A leucine sits exposed between arginines on a helix of the target, a DUF86 domain-containing protein, making a greasy spot on a largely polar surface. A 76-residue minibinder is modelled against this site. All structures and effects described here are computed predictions, and nothing was measured.

Target sequence: MIRIPSDVLQRLALILVTLEREDTLLQGVTRRLFDDHSRLDDAWLDSILTTPEGIDRLESFGAKFGRMQDTLMGKALPTYLQAVLEPTGSVIDHLNRAEALGIIEQAQDWMEMRALRNRLVHEYLPGPEVMLASLERAHHFIPVLQATYIELQHRATRIPGWKPELMILTGKE

Starting binder: MMKTREELIQAIKETYAELLSKIKAGTLTDDELHDFQDDYAEFSDEIKALGLKGDDEAQKALNAYRILLVNYIRTN

This is the structural model for those sequences.
């Protein structure tokens, strides 16, 4: 008979399992979109925009970039703060608290990521220079998303009542 | 718009069955998976709001749903 942990820890564990998958998928599409090129330039962007495969990779990247960002900002941070008995509030409140706790470096970076996500997910194409800059900037944030997920995972293991089996597949003994 | 205990437990079981059906059919999209995860969080909040955290039937239904989500996410 397994004792069920608190509802907040169960929710946090599900979110961390979700982030593990989202990070794996985002890292994969990031490699497929960016790693075959030594320089992010007009020729690279043209190759992306003029082939079905390039367009599919771009759309997949935008979707996965936005998804992991939304999960971190909208679910992981507020649930973690609740689990450590910090006050919750607006998205801005959560980002400021996460910065104060050292989980993220700058709350402003996360507001920039939200704006960038909106451009990429909504297929806004103001011109090749703006798109190229947006993709370069989003690429810069990929390690930031991963580092934040890893930090939350490490901190979660130190929450009183945390049990490793919260994240283990049940029924697979 | 508040659910009764019985309506909440039934909603959890129906949502579980819908999720399971989509998993078995191989038709579950990432957007739908996120919707089912949001539903889990809402069910958890509703159980607390109704004072049902000690209710065995509600907890069994919620836990089965969580396990189905975790198993799917880690294997897909």
């Amino acid at each position: 008979m397994i004792r069920i942990p608190s509802d907040v820890l169960q929710r946090l564990a599900l979110i961390l399992v979700t982030l593990e998958r989202e990070d794996t998928l985002l890292q994969g599409v990031t490699r497929r979109l960016f790693d075959d090129h030594s320089r992010l330039d007009d020729a690279w962007l043209d190759s992306i925009l003029t082939t079905p495969e390039g367009i599919d990779r771009l759309e997949s990247f935008g979707a996965k970039f936005g998804r992991m960002q939304d999960t971190l900002m909208g679910k992981a941070l507020p649930t973690y703060l609740q689990a450590v008995l910090e006050p919750t509030g607006s998205v801005i409140d959560h980002l400021n608290r996460a910065e104060a706790l050292g989980i993220i470096e700058q709350a402003q970076d996360w507001m920039e990521m939200r704006a960038l996500r909106n451009r990429l997910v909504h297929e806004y194409l103001p011109g090749p220079e703006v798109m190229l800059a947006s993709l370069e900037r989003a690429h810069h944030f990929i390690p930031v998303l991963q580092a934040t997920y890893i930090e939350l995972q490490h901190r979660a293991t130190r929450i009183p009542g945390w049990k490793p089996e919260l994240m283990i597949l049940t029924g697979k003994e | 718009m508040m659910k009764t205990r019985e309506e909440l437990i039934q909603a959890i079981k129906e949502t579980y069955a819908e999720l399971l059906s989509k998993i078995k059919a191989g038709t579950l999209t990432d957007d739908e998976l996120h919707d089912f995860q949001d539903d889990y969080a809402e069910f958890s909040d509703e159980i607390k709001a109704l004072g049902l955290k000690g209710d065995d039937e509600a907890q069994k239904a919620l836990n089965a749903y969580r396990i189905l989500l975790v198993n799917y996410i880690r294997t897909n």

The leucine is target Leu14, covered by Tyr40 from the binder's second helix and Leu69 from its third. Around it, binder Asp30, Asp31, Asp38 and Asp45 pair with target Arg21, Arg67, Lys75 and Arg11, respectively. Each variant adds mutations to the current lead, the best binder so far.

Under D31E+R66Q+R74N, predicted affinity for the target drops sharply. Glu31 keeps its charge, but the third helix loses arginines that reached the target backbone and, from position 74, target Glu20. No reliable pose emerges to show which change matters, and the starting design remains the current lead.

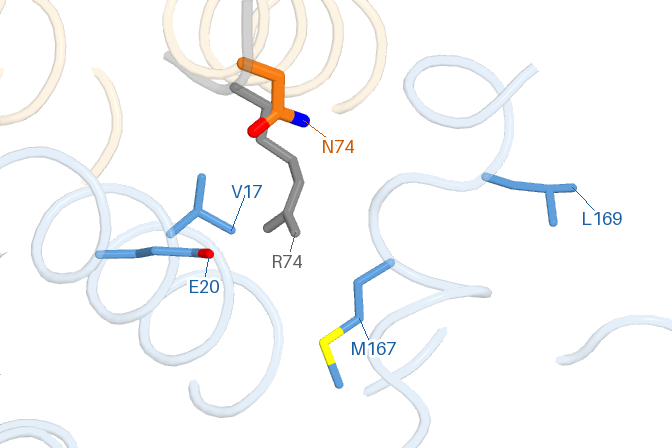
R74N beside target Val17, Glu20, Met167 and Leu169, with the old side chain gray, the new one orange and target residues blue. The close-ups each come from a single predicted structure, whose polar contacts are dashed; the text counts only contacts that most of the models share.

The binder with R66F+Y72W is predicted to outbind the current lead, and replaces it. On the third helix, Phe66 keeps the arginine's contact with target Gln10 and adds Leu14, while Trp72 lies against target Arg21, where tyrosine had no lasting partner. Aromatic packing plausibly outweighs the polar contacts lost, though neither mutation is tested alone.

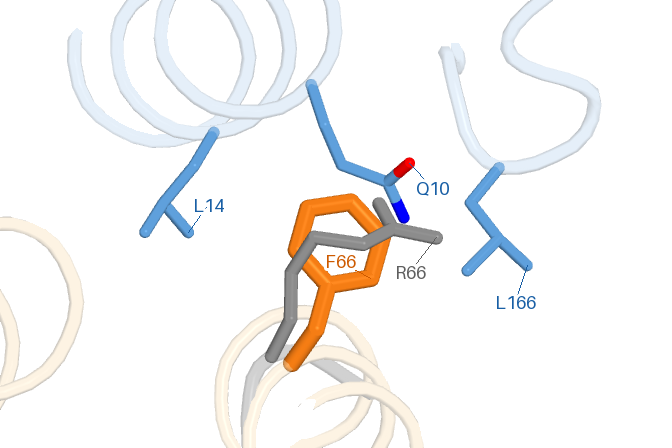
R66F with target Gln10, Leu14 and Leu166.

Once A41N+K53R is introduced, the modelled interaction weakens. Asn41 on the second helix meets target Arg11 more fully than alanine did, and Arg53 in the following loop preserves the salt bridge to target Asp7. These contacts do not explain the decline, and the pair is dropped.

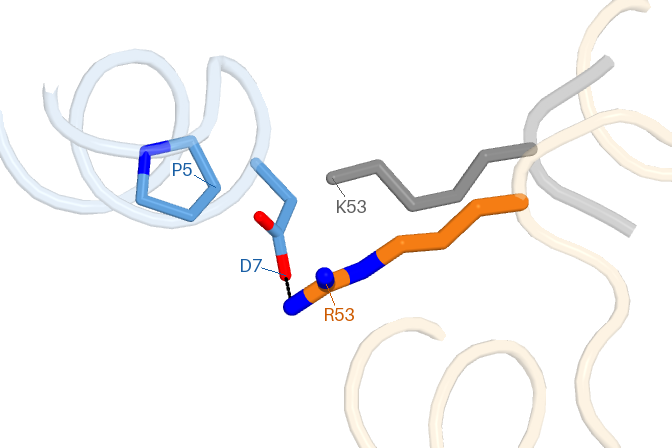
K53R near target Pro5 and Asp7.

H34T+R74K strengthens predicted binding, and both mutations are kept. Thr34 on the second helix gives up histidine's hydrogen bond to target Lys75. Binder Arg74 had been lying beside target Lys172, whereas Lys74 settles against target Val17, Thr170 and Gly171, so relief of charge repulsion may contribute.

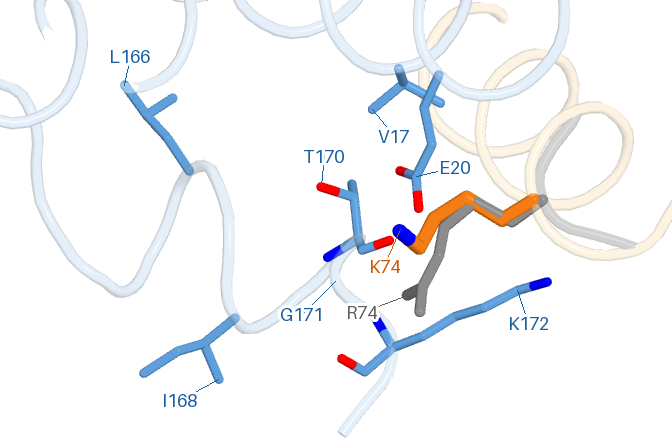
R74K among target Val17, Thr170, Gly171 and Lys172.

Under W72Y+K74R, computed affinity goes down, so neither reversion is kept. Binder Arg74 regains its salt bridge to target Glu20, but Tyr72 loses the tryptophan's hold on target Arg21. An added salt bridge need not mean a better design.

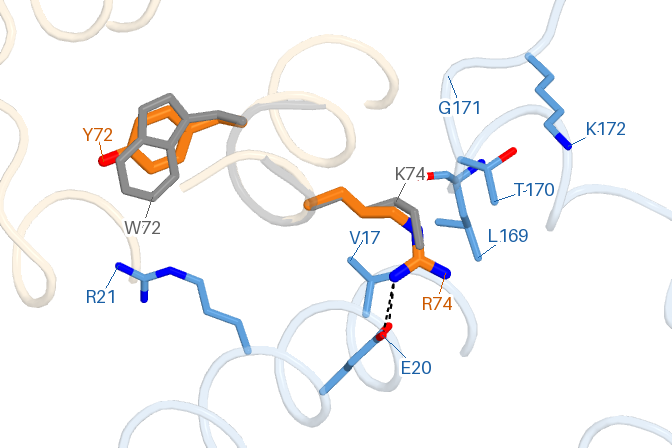
W72Y+K74R with target Val17, Glu20, Arg21 and Leu169.

The binder with Y40L+W72Q falls far short of the current lead in the prediction. It cannot be placed with confidence. The rings that covered target Leu14 and Arg21 are both gone, and the smaller replacements probably offer too little surface.

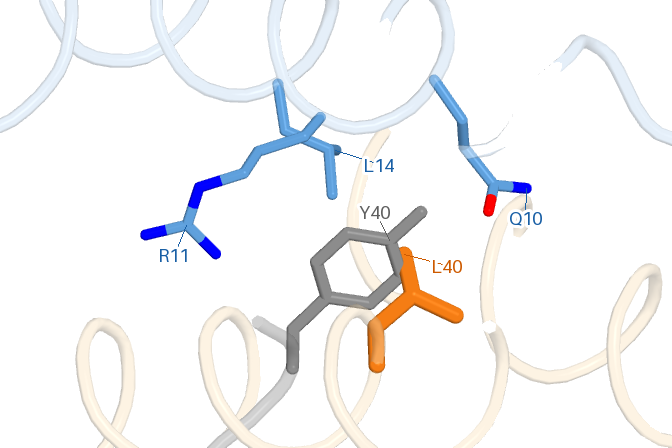
Y40L beside target Gln10, Arg11 and Leu14.

Once Y40N+L69I is introduced, the predicted interaction weakens greatly, and the variant is discarded. Binder Ile69 still rests on target Leu14, but the short, polar Asn40 hardly reaches it, and nearby hydrogen bonds to target Gln10 and Arg11 disappear. Uncovering the leucine is a likely cost.

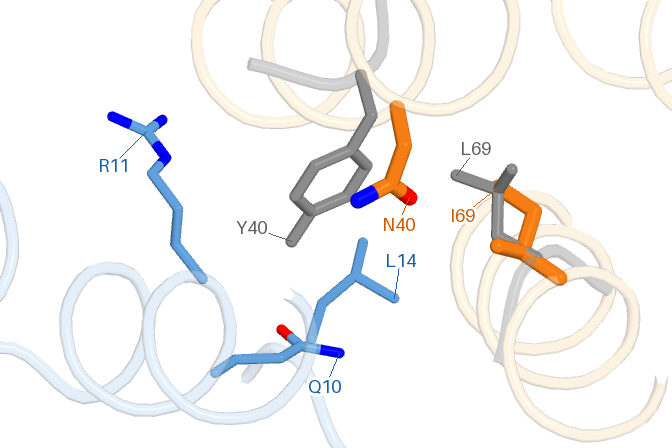
Y40N+L69I around target Gln10, Arg11 and Leu14.

D31L+K48G+K53M severely weakens modelled binding and is set aside. Binder Leu31 cannot keep the salt bridge to target Arg67, and Met53 touches target Asp7 without pairing with its charge. Gly48 removes only a glancing contact, but may loosen the second helix.

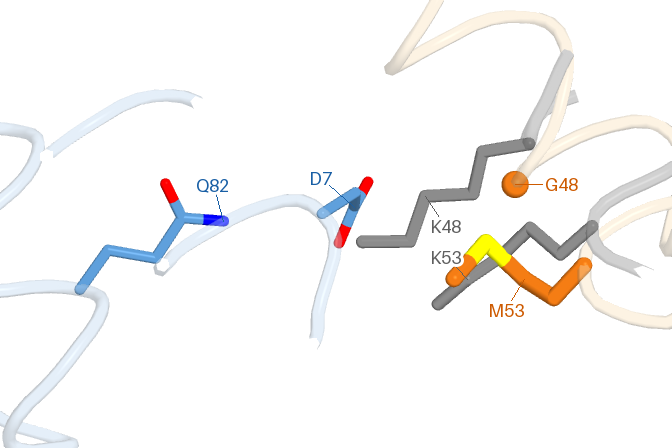
K48G+K53M near target Asp7 and Gln82.

Under L33D+K74Y, expected affinity plunges, and the current lead stands. Binder Leu33 only grazed target Arg21, so aspartate might instead disturb the binder's own packing, while tyrosine may crowd the lysine's place by target Val17. Without a dependable pose, both ideas are conjecture.

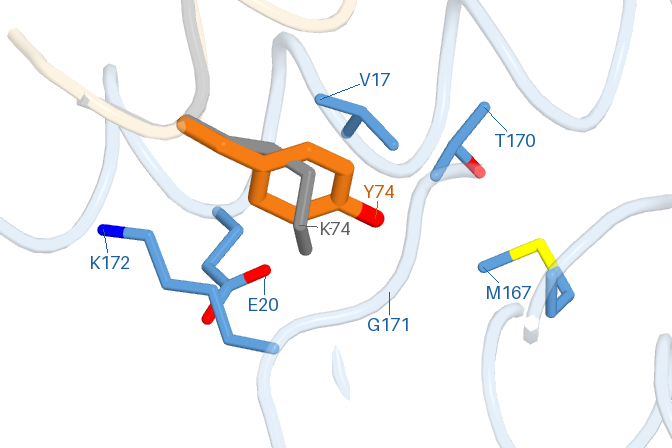
K74Y laid onto the earlier design's pose, near target Val17, Glu20, Thr170 and Gly171.

The binder with M1S+Q37T+I67F is predicted to outbind the current lead, and all three mutations carry forward. Thr37 on the second helix trades glutamine's hydrogen bond to target Thr18 for packing against Leu14. On the third helix, Phe67 reaches target Leu169, where isoleucine had no stable contact, and binder Phe66 joins it. Binder Ser1 stays off the interface, so wider nonpolar coverage seems the likelier cause.

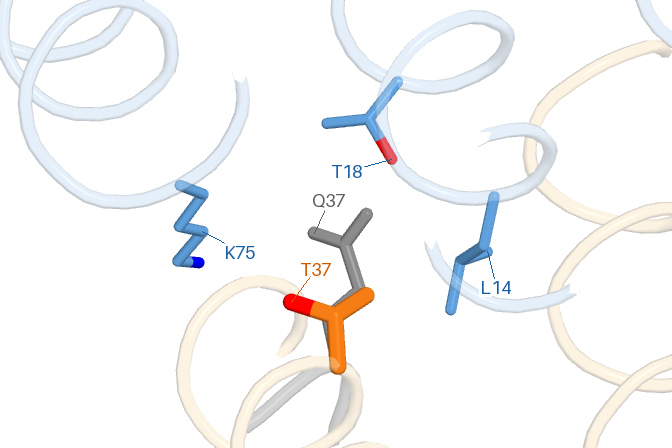
Q37T with target Leu14, Thr18 and Lys75.

Once D31R+L69R is introduced, the computed interaction weakens drastically, leaving no trustworthy pose, and the pair is rejected. Binder Arg31 would face target Arg67 with a repelling charge, and Arg69 would put a charge where leucine covered target Leu14.

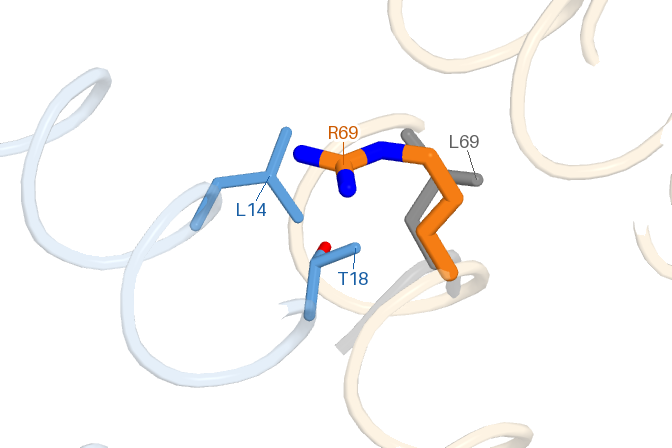
L69R overlaid on the earlier design's pose, beside target Leu14 and Thr18.

D38N+L69A greatly weakens predicted binding and is not kept. The complex is too uncertain to read, but neutral Asn38 cannot form the aspartate's salt bridge to target Lys75, and Ala69 would probably leave a gap over target Leu14.

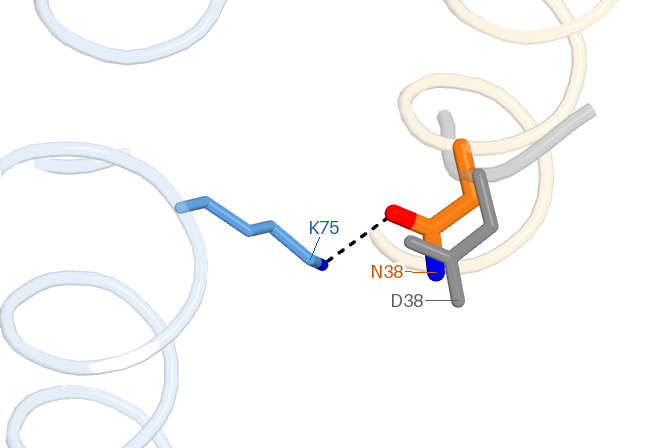
D38N next to target Lys75.

Under D30V+D38H+F66Q, modelled affinity falls steeply, and the current lead is retained. The binder loses acids that paired with target Arg21, Arg67 and Lys75, along with the ring spanning target Gln10, Leu14 and Leu169. No credible pose remains, and any of these losses could be responsible.

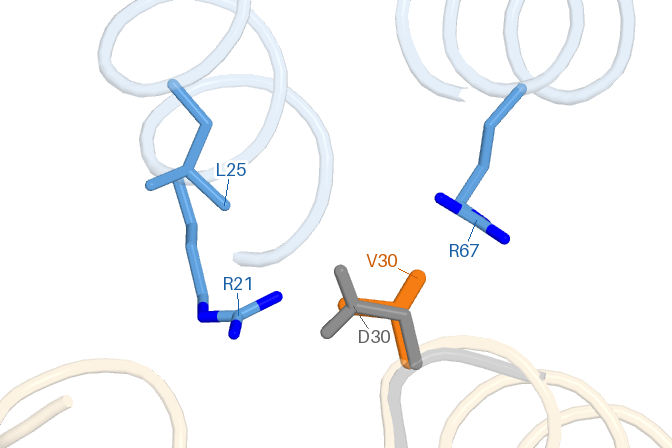
D30V placed on the earlier design's pose, among target Arg21, Leu25 and Arg67.

The binder with K13R+D35G roughly matches the current lead in predicted affinity and does not replace it. These positions, on the first and second helices, make no lasting contact with the target before or after, which fits the result.

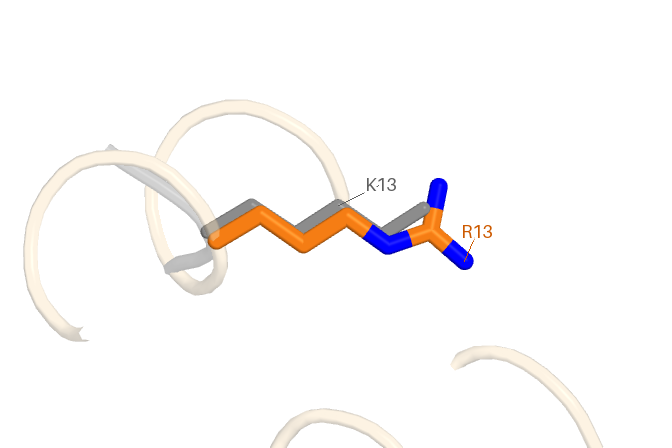
K13R, with no target residue close enough to draw.

Once Y40I+A41W+F67W is introduced, the predicted interaction weakens markedly, and the variant is dropped. Binder Trp41 still touches target Arg11, and Trp67 spreads from target Leu169 onto Ile168 and Thr170. Yet binder Ile40 only brushes target Leu14, and binder Leu69 loses it. Gains at the edge apparently cannot repay losses at the centre.

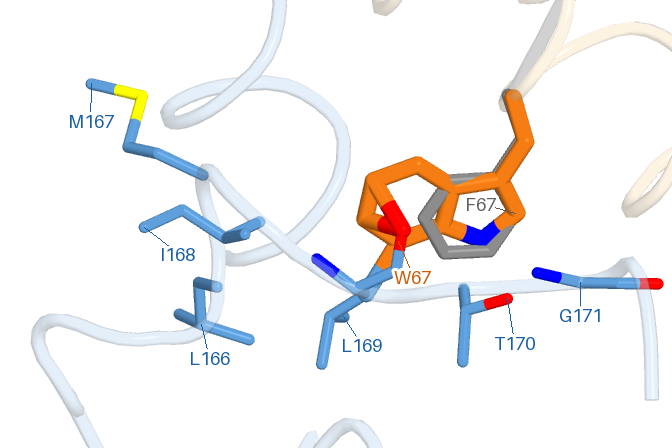
F67W along target Ile168, Leu169 and Thr170.

N63V+K74E sharply weakens computed binding and is left behind. Val63 on the third helix cannot keep asparagine's hydrogen bond to target Gln10. Binder Glu74 loses the lysine's hydrogen bonds to the target backbone at Leu169 and Gly171, and may be repelled by target Glu20. Binder Phe66 also slips off target Leu14.

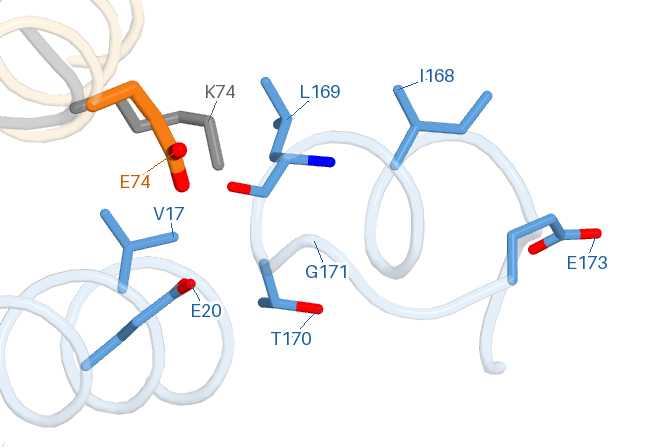
K74E near target Val17, Glu20, Leu169 and Gly171.

Under Y40F+I73Y, predicted affinity goes far down, so the current lead holds. Binder Phe40 still covers target Leu14 but lacks the hydroxyl for bonding to Gln10. Tyr73 on the third helix keeps target Val17 and Arg21 and adds Leu14 and Thr18, while binder Asp30 loses its bridge to target Arg67. The larger ring may shift the fit, though the contacts leave the size of the drop unexplained.

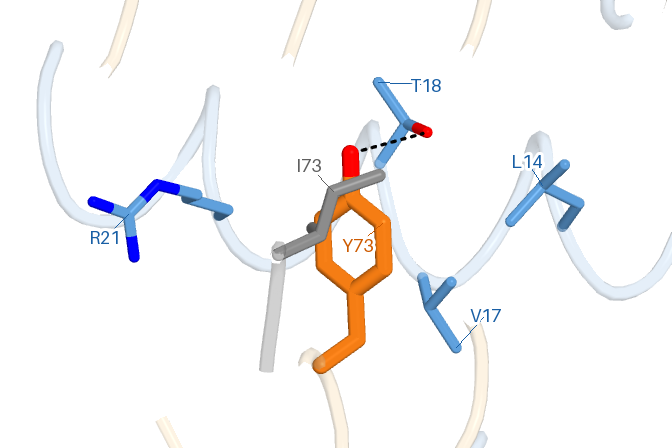
I73Y among target Leu14, Val17, Thr18 and Arg21.

The best design overall carries M1S+H34T+Q37T+R66F+I67F+Y72W+R74K. It has a confidently modelled interface and is predicted to bind far better than the start.

Final binder: SMKTREELIQAIKETYAELLSKIKAGTLTDDELTDFTDDYAEFSDEIKALGLKGDDEAQKALNAYFFLLVNWIKTN

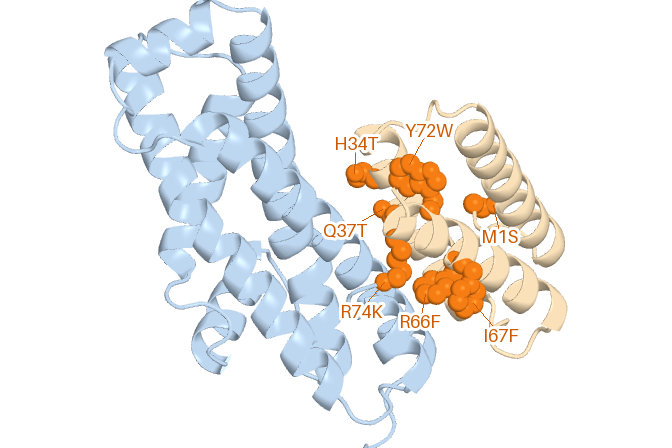
The final complex, with the target pale blue, the binder pale orange and side chains that differ from the start as orange spheres.

The predictions favor a close, uncharged cover over target Leu14, built from binder Thr37, Tyr40, Phe66 and Leu69. Beside it, they favor aromatic rings at binder positions 67 and 72, against target Leu169 and Arg21, and a compact hydrophobe at 73, against target Val17. The rim suits complementary charges: binder acids at 30, 31, 38 and 45 for the target's arginines and Lys75, and binder Lys53 for target Asp7. Binder Tyr40 and Asn63 supply hydrogen bonds to target Gln10, and binder Lys74 to the backbone near the target's C-terminus.

Because mutations always came in groups, each preference is an inference. The models argue against replacing binder Tyr40 or Leu69, neutralizing or reversing the paired charges, putting an acid or a bulky ring at binder position 74, and adding outer contacts at the expense of the cover over target Leu14.